Engineer: The target is a metal-dependent transcriptional regulator from Alicyclobacillus: MPFSPTQEDYLEAIWDLTMRHGYVRVKDVATTLEINSSAVSKMIEKLHKDGIVERRRYMGFRMTPDGYQRGQKLHERRTVIKAFLERMELDSSDTVHQTVEGVEHYVSDEVLNNMRHFLDFIQLHPQWWEQYRNWRKFDNVQNEDVQNDESFNP

The starting design is an 83-residue minibinder: NMYDFIMNSDDPKAKEARKLLSEIYAIAKKTKIGKEIFLEEMAALKAGDNAEHAIGRLARKLYIAGISEPDELFERLMEALFV

Predicted starting complex, target first:
């Protein structure tokens, strides 16, 4: 079942807290998302009913295996999008962050797989990547046309 | 610090925690993955990581790996140390 963008934001916060702490408390989610605890409690109850999290007596709540798998997929999506944007060498981390937040909910598995394939390619072909980066730098700095390549006048 | 308390103190809470951790380890070591998870998080605890978080991650990693048998032991461990 697909999550709304709001639910995805909760799941990503819960996943991050799960990785760091192993369990999740309402107050930690509220702090992470900068919203009040009563709103968080309502969403947690919904996620519980949907089998995404379960309550523990002394350990707050935890992701179920289904919840963990879904959260992991969202985290991997965010990681790929972020890595792709970072290769653009943008001037500020705020631009990367804002762009990730704005597009991540709408990146299909197909688009994501192609982004991942591109990142793999440039990782395996650093000389190609350097050629592209150099071309991009020349194009931005001075608008010099590629000089006419007279391939031949022997 | 909390690792030293658990392992070396005569405090009844430390003794209970050691017993519970030993029982959890006995379950976890039945598989290579469970043993590796347990030792990884105990090493983090020994290195001074936050104890509540290290124990929480240990429980989560075992649970996600399909090892839920120690769930009640983890609840008792958290109660003994932090409640």
């Amino acid at each position: 079942m697909p999550f709304s963008p709001t639910q995805e934001d909760y799941l990503e916060a819960i996943w991050d807290l799960t990785m760091r702490h192993g369990y999740v408390r309402v107050k930690d989610v509220a702090t992470t998302l900068e919203i009040n605890s009563s709103a968080v409690s309502k969403m947690i109850e919904k996620l519980h009913k949907d089998g995404i999290v379960e309550r523990r007596r002394y350990m707050g709540f935890r992701m179920t295996p289904d919840g963990y798998q879904r959260g992991q997929k969202l985290h991997e999506r965010r990681t790929v999008i972020k890595a792709f944007l970072e290769r653009m060498e943008l001037d500020s981390s705020d631009t990367v962050h804002q762009t990730v937040e704005g597009v991540e909910h709408y990146v299909s598995d197909e688009v994501l797989n192609n982004m991942r394939h591109f990142l793999d390619f440039i990782q395996l072909h650093p000389q190609w990547w350097e050629q592209y980066r150099n071309w991009r730098k020349f194009d931005n700095v001075q608008n010099e046309d590629v000089q006419n390549d007279e391939s031949f006048n022997p | 610090n909390m690792y030293d308390f658990i392992m070396n103190s005569d405090d009844p809470k430390a003794k209970e925690a050691r017993k519970l951790l030993s029982e959890i380890y006995a379950i976890a070591k039945k598989t290579k993955i469970g043993k590796e998870i347990f030792l990884e998080e105990m090493a983090a605890l020994k290195a001074g990581d936050n104890a509540e978080h290290a124990i929480g991650r240990l429980a989560r990693k075992l649970y996600i790996a399909g090892i839920s048998e120690p769930d009640e032991l983890f609840e008792r461990l958290m109660e003994a140390l932090f409640v």

How does it sit on the target?

Analyst: Mainly through its fourth and fifth helices. Helix 4 lies along the target's Thr18 to Tyr23 and reaches its Glu54 and the stretch from Arg62 to Tyr68. Helix 5 faces the target's Arg56 to Met59, pairing acidic side chains with arginines. All structures and binding effects here are computed, and would need experiments to confirm them.

Engineer: The first round swaps glutamate 52 to leucine in helix 4. The glutamate rests against the target's Tyr23, hydrogen-bonds to it and forms a salt bridge with its Arg25. Does the swap gain affinity?

Analyst: No, predicted affinity falls, and the starting design remains the reference that swaps build on. No reliable bound arrangement emerges, probably because leucine can make neither polar contact.

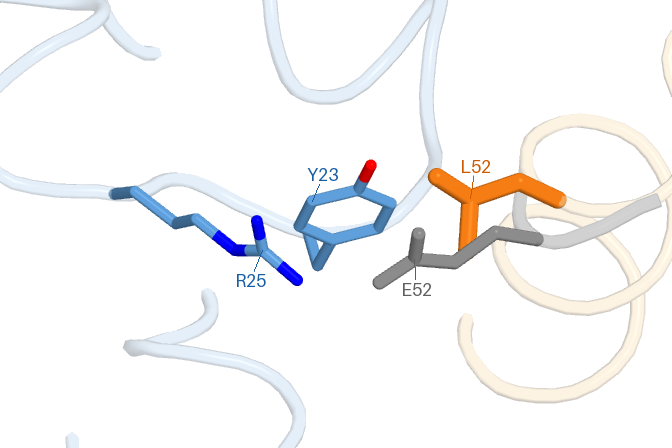
Glutamate 52 to leucine, with the old side chain gray, the new one orange and target Tyr23 and Arg25 blue. In every panel, a dashed line is a polar contact in that particular model; a bond that most other predictions lack is treated as absent in the text.

Engineer: Next door, histidine 53 leans on the target's His21. Could histidine 53 to leucine give a tighter hold?

Analyst: No, the modelled hold is looser. The binder's placement becomes uncertain; a flat, polar ring may suit His21 better than a branched hydrocarbon.

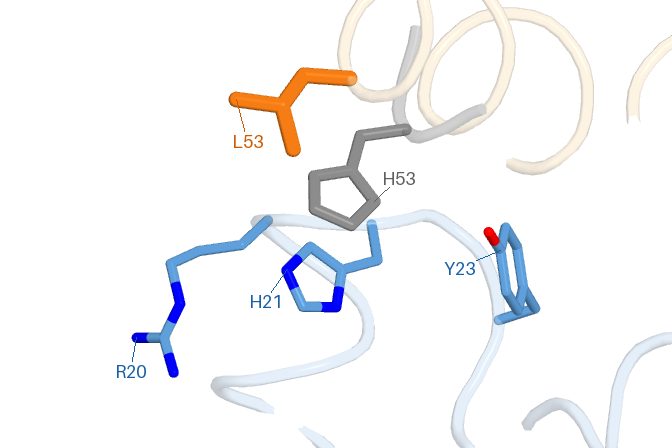
Histidine 53 to leucine, beside target Arg20, His21 and Tyr23.

Engineer: In helix 5, glutamate 75 forms a salt bridge with target Arg56 and hydrogen-bonds to the backbone of Arg57 and Tyr58. Does glutamate 75 to alanine tend to improve or spoil binding?

Analyst: It tends to spoil predicted binding. Alanine only grazes Arg57 and Tyr58, and presumably lacks the reach and charge to secure that loop.

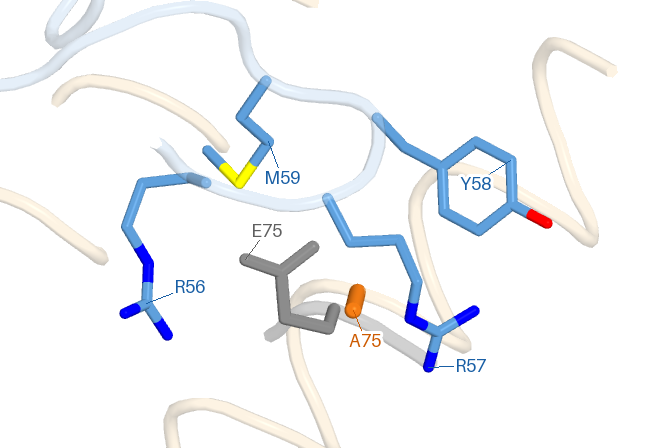
Glutamate 75 to alanine, with target Arg56 through Met59.

Engineer: Glycine 56 in helix 4 just brushes the target's His21, Gly22, Tyr23 and Met59. Is the glycine 56 to glutamine variant a stronger binder?

Analyst: No, it is predicted to be weaker, with no settled position on the target. Glycine may allow a close approach that a side chain obstructs.

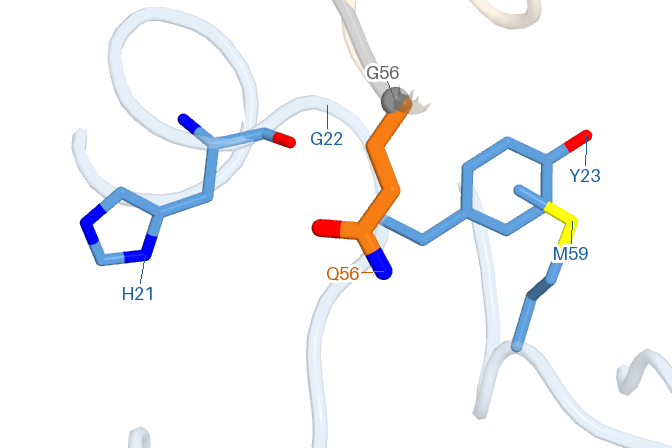
Glycine 56 to glutamine, among target His21, Gly22, Tyr23 and Met59.

Engineer: Farther along helix 4, tyrosine 63 hydrogen-bonds to target Glu54 and lies against Arg62, Thr64 and Pro65. Is tyrosine 63 to arginine deleterious?

Analyst: Yes, severely so in the prediction, which finds no dependable fit. Arginine could in principle pair with Glu54, but it probably misses the ring's packing and brings positive charge near Arg62.

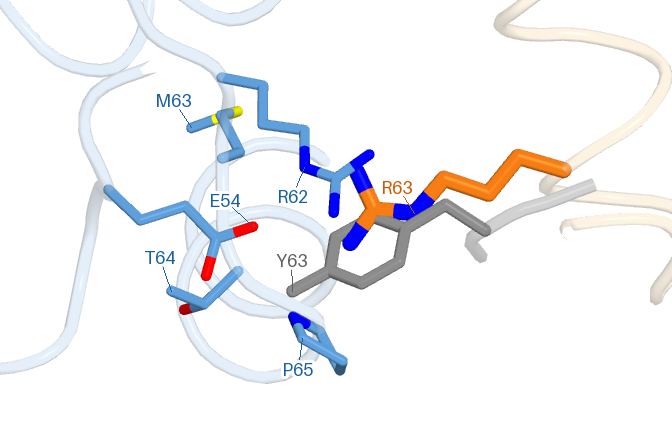
Tyrosine 63 to arginine, with target Glu54 and Arg62 through Pro65.

Engineer: Methionine 78 in helix 5 nestles against the target's Tyr23 and Met59. Does methionine 78 to lysine raise affinity?

Analyst: No, computed affinity drops sharply. The complex is poorly defined, plausibly because burying a charge in this hydrophobic patch is costly.

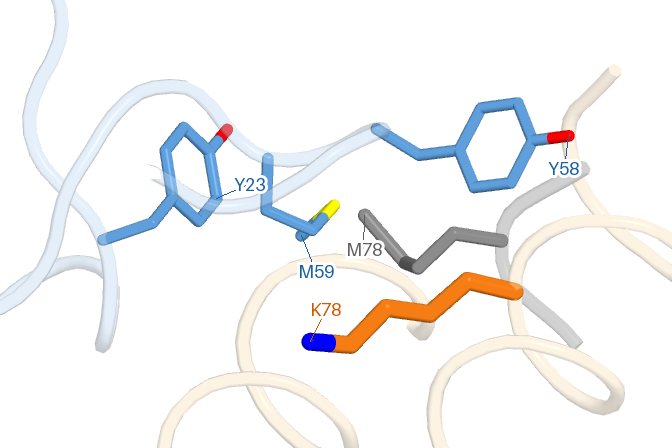
Methionine 78 to lysine, near target Tyr23, Tyr58 and Met59.

Engineer: Could tyrosine 63 to glutamate, replacing the ring that meets target Glu54 and Arg62, tighten the hold?

Analyst: No, a far looser hold is expected, and the docking is unclear. Glutamate likely repels Glu54 while giving up the aromatic surface.

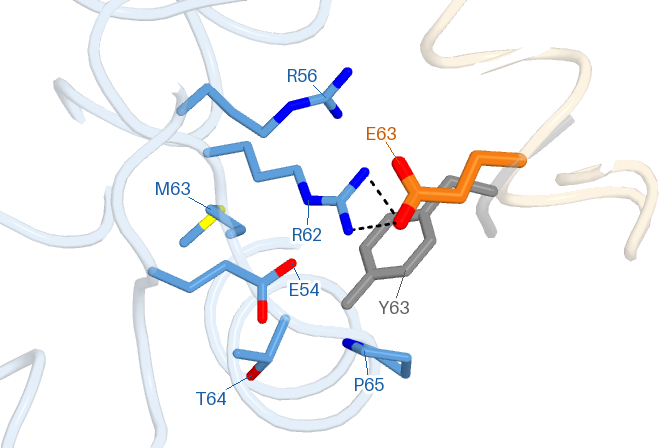
Tyrosine 63 to glutamate, with target Glu54, Arg56 and Arg62 through Pro65.

Engineer: Back at the contact with target Tyr23 and Met59, does methionine 78 to phenylalanine help or hurt?

Analyst: It helps predicted binding, and this variant becomes the reference. Phenylalanine keeps both partners and adds target Tyr58, suggesting that a ring fills this patch better. The gain comes even though binder Glu52 loses its packing against Tyr23 and its salt bridge to Arg25.

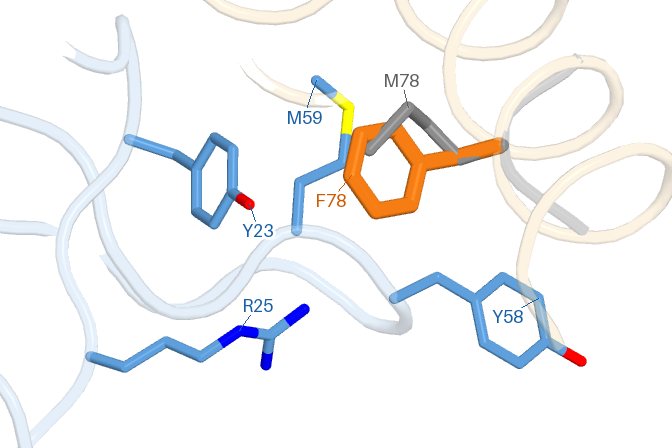
Methionine 78 to phenylalanine, with target Tyr23, Arg25, Tyr58 and Met59.

Engineer: That leaves glutamate 52 with its hydrogen bond to target Tyr23. Does glutamate 52 to aspartate make a stronger binder?

Analyst: No, it is predicted to bind about as well, so glutamate stays. Aspartate keeps the hydrogen bond, which may be why it is tolerated where leucine is not. Binder His53 loses contact with Tyr23, and binder Glu75 its bond to the target's Arg57 backbone, at no evident net cost.

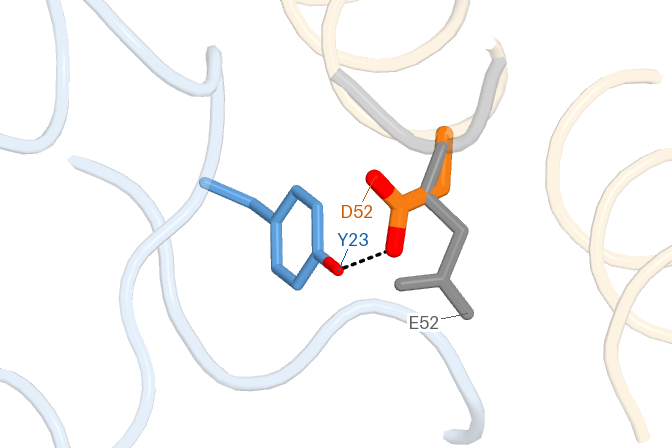
Glutamate 52 to aspartate, beside target Tyr23.

Engineer: The binder's own arginine 57, in helix 4, lies against target Arg20 and His21 and hydrogen-bonds to the Arg20 backbone. Is arginine 57 to tryptophan harmful?

Analyst: Yes, the computed harm is large, and no convincing complex forms. The rigid, bulky ring probably cannot reproduce arginine's reach to that backbone.

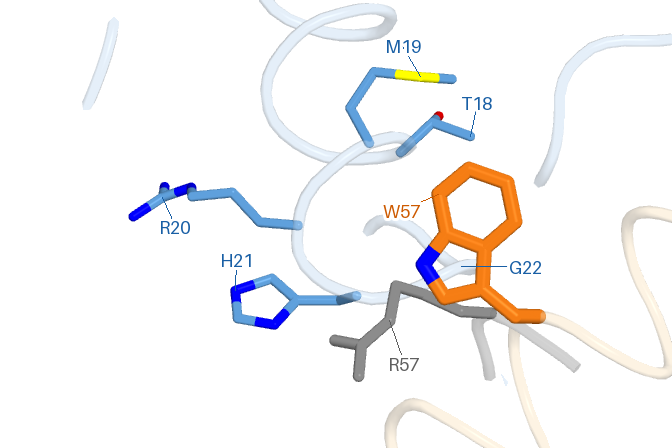
Arginine 57 to tryptophan, with target Thr18 through Gly22.

Engineer: Tyrosine 63 still bonds to target Glu54 and covers Arg62, Thr64 and Pro65. Is tyrosine 63 to lysine a gain in affinity?

Analyst: No, it is a large predicted loss, without a trustworthy placement. As with arginine, a positive charge near Glu54 seems no substitute for the ring.

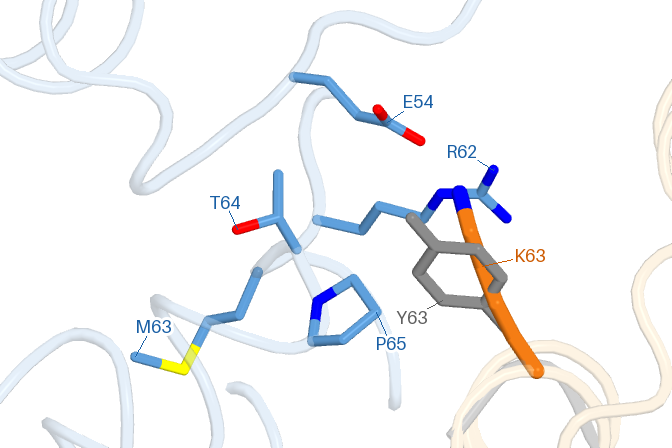
Tyrosine 63 to lysine, overlaid on the earlier design's pose, with target Glu54 and Arg62 through Pro65.

Engineer: Glutamate 79 in helix 5 touches the target's Tyr58 and hydrogen-bonds to it. Could glutamate 79 to lysine give a tighter hold?

Analyst: Yes, the modelled hold is tighter, and Lys79 joins Phe78 in the reference. Lysine lies against Tyr58 without the hydrogen bond, while binder Glu52 regains its salt bridge to target Arg25. A long, positive side chain may suit the aromatic ring, or ease repulsion within this acidic helix.

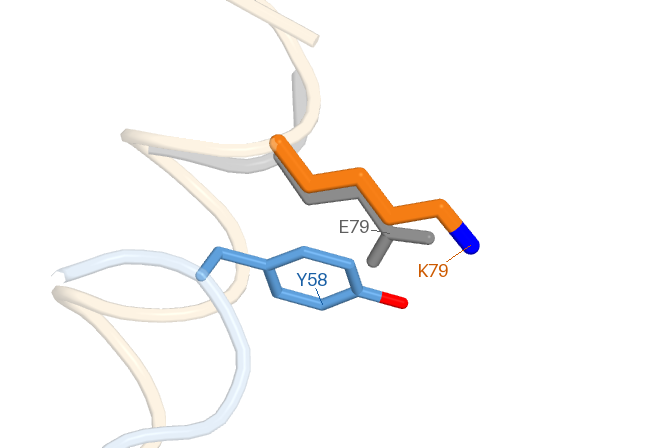
Glutamate 79 to lysine, beside target Tyr58.

Engineer: Does glycine 56 to isoleucine, where the binder skims target His21 to Tyr23 and Met59, improve or spoil binding?

Analyst: It badly spoils predicted binding, leaving the binder without a clear seat. Together with glutamine, this suggests too little room for a sizeable side chain, polar or hydrophobic.

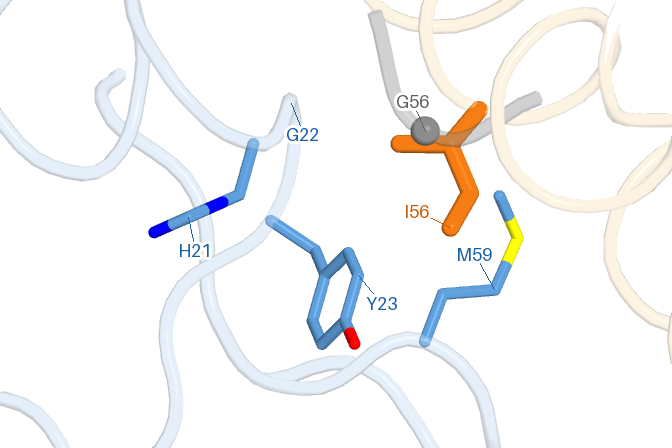
Glycine 56 to isoleucine, among target His21, Gly22, Tyr23 and Met59.

Engineer: Glutamate 75 now contacts target Arg56, Arg57 and Met59, keeping its salt bridge and its bond to the Tyr58 backbone. Is the glutamate 75 to tyrosine variant stronger?

Analyst: No, it is expected to be much weaker, and its contacts cannot be read reliably. Since small alanine and large tyrosine both lose, the carboxylate is probably what matters.

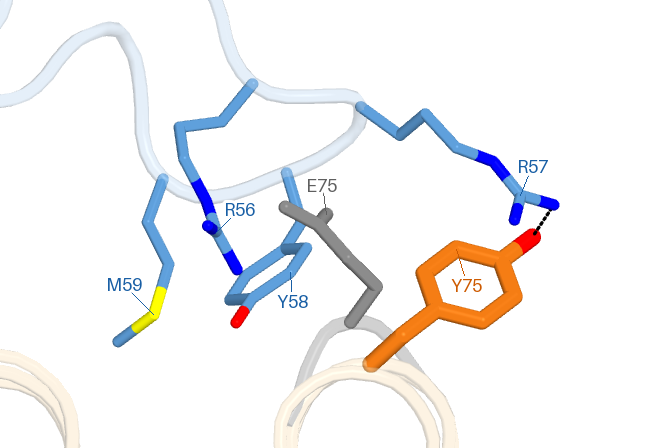
Glutamate 75 to tyrosine, with target Arg56 through Met59.

Engineer: In this reference, tyrosine 63 bonds to target Glu54 and rests on Arg62 and Pro65. Is tyrosine 63 to isoleucine deleterious?

Analyst: Yes, strongly, by prediction. Isoleucine scarcely reaches Arg62, and binder Arg60 loses its bond to the target's Met19 backbone. Hydrophobicity alone appears insufficient: all four replacements point to a need for tyrosine's ring, its hydroxyl or both.

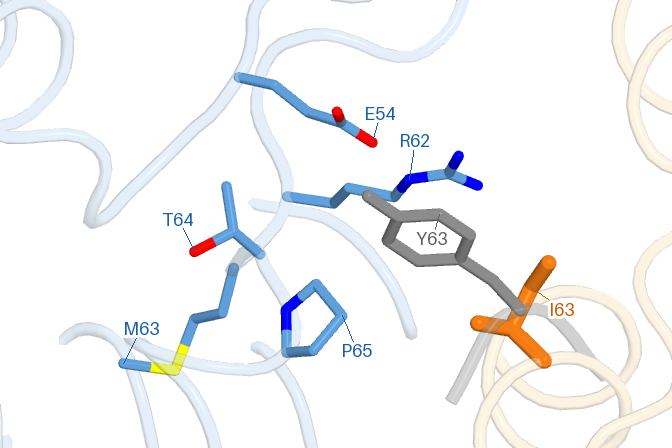
Tyrosine 63 to isoleucine, with target Glu54 and Arg62 through Pro65.

Engineer: Glutamate 72 in helix 5 makes a salt bridge with the target's Arg57. Does glutamate 72 to serine increase affinity?

Analyst: No, computed affinity falls steeply. Serine makes no lasting target contact. Binder Arg60 also lets go of target Met19, and binder Glu75 stops packing against target Arg56, although binder Ile64 picks up target Pro65. The salt bridge may help position both helices.

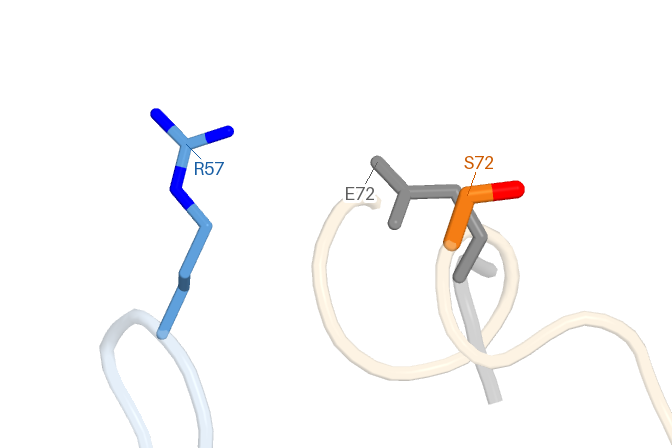
Glutamate 72 to serine, beside target Arg57.

Engineer: Arginine 60 in helix 4 presses on target Thr18, Met19 and Gly22, hydrogen-bonding to the backbone of the first two. Could arginine 60 to glutamine tighten the hold?

Analyst: Yes, a tighter hold is predicted, and the swap is kept. Glutamine stays against Thr18 and Gly22 but bonds to the target's Met63 backbone instead. Binder Tyr63 regains target Thr64, while binder Glu75 loses its bond to the Tyr58 backbone. A shorter, neutral side chain may fit this arginine-rich surface more comfortably.

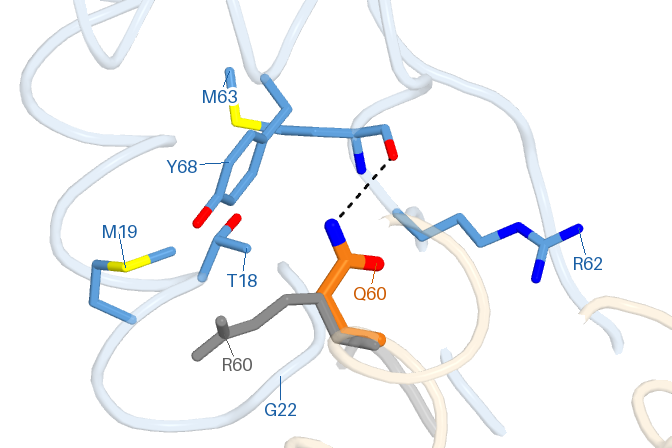
Arginine 60 to glutamine, with target Thr18, Met19, Gly22, Arg62, Met63 and Tyr68.

Engineer: Which design comes out best overall?

Analyst: The one combining methionine 78 to phenylalanine, glutamate 79 to lysine and arginine 60 to glutamine. It is predicted to bind far better than the start, with a confidently modelled interface. Its sequence is: NMYDFIMNSDDPKAKEARKLLSEIYAIAKKTKIGKEIFLEEMAALKAGDNAEHAIGRLAQKLYIAGISEPDELFERLFKALFV

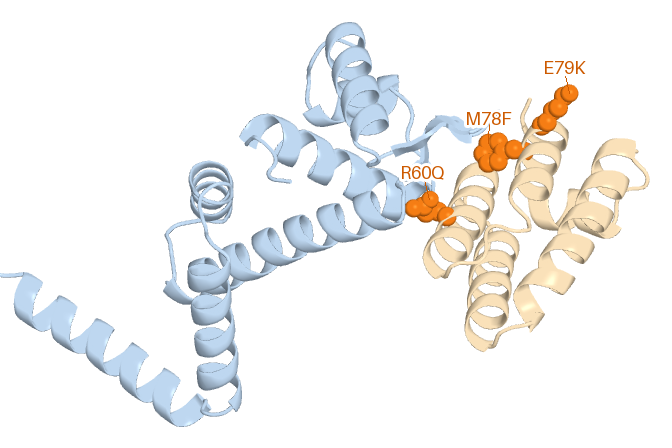
The whole final complex, with the target pale blue, the binder pale orange and the changed side chains as orange spheres.

Engineer: So what does this target want from a binder?

Analyst: On helix 4, the predictions favor tyrosine at 63 against target Glu54 and Arg62, and glycine at 56 where the chains pass closely. Around them they favor an acid at 52 for target Tyr23, histidine at 53 for target His21, and arginine at 57 and glutamine at 60 to bond with the target's backbone.

On helix 5, they favor glutamates at 72 and 75 facing target Arg57 and Arg56, phenylalanine at 78 among target Tyr23, Tyr58 and Met59, and lysine at 79 along Tyr58. They argue against bulk at 56, tryptophan at 57, leucine at 52 or 53, a positive charge at 78, charged or aliphatic replacements at 63, and removing the acid at 72 or 75.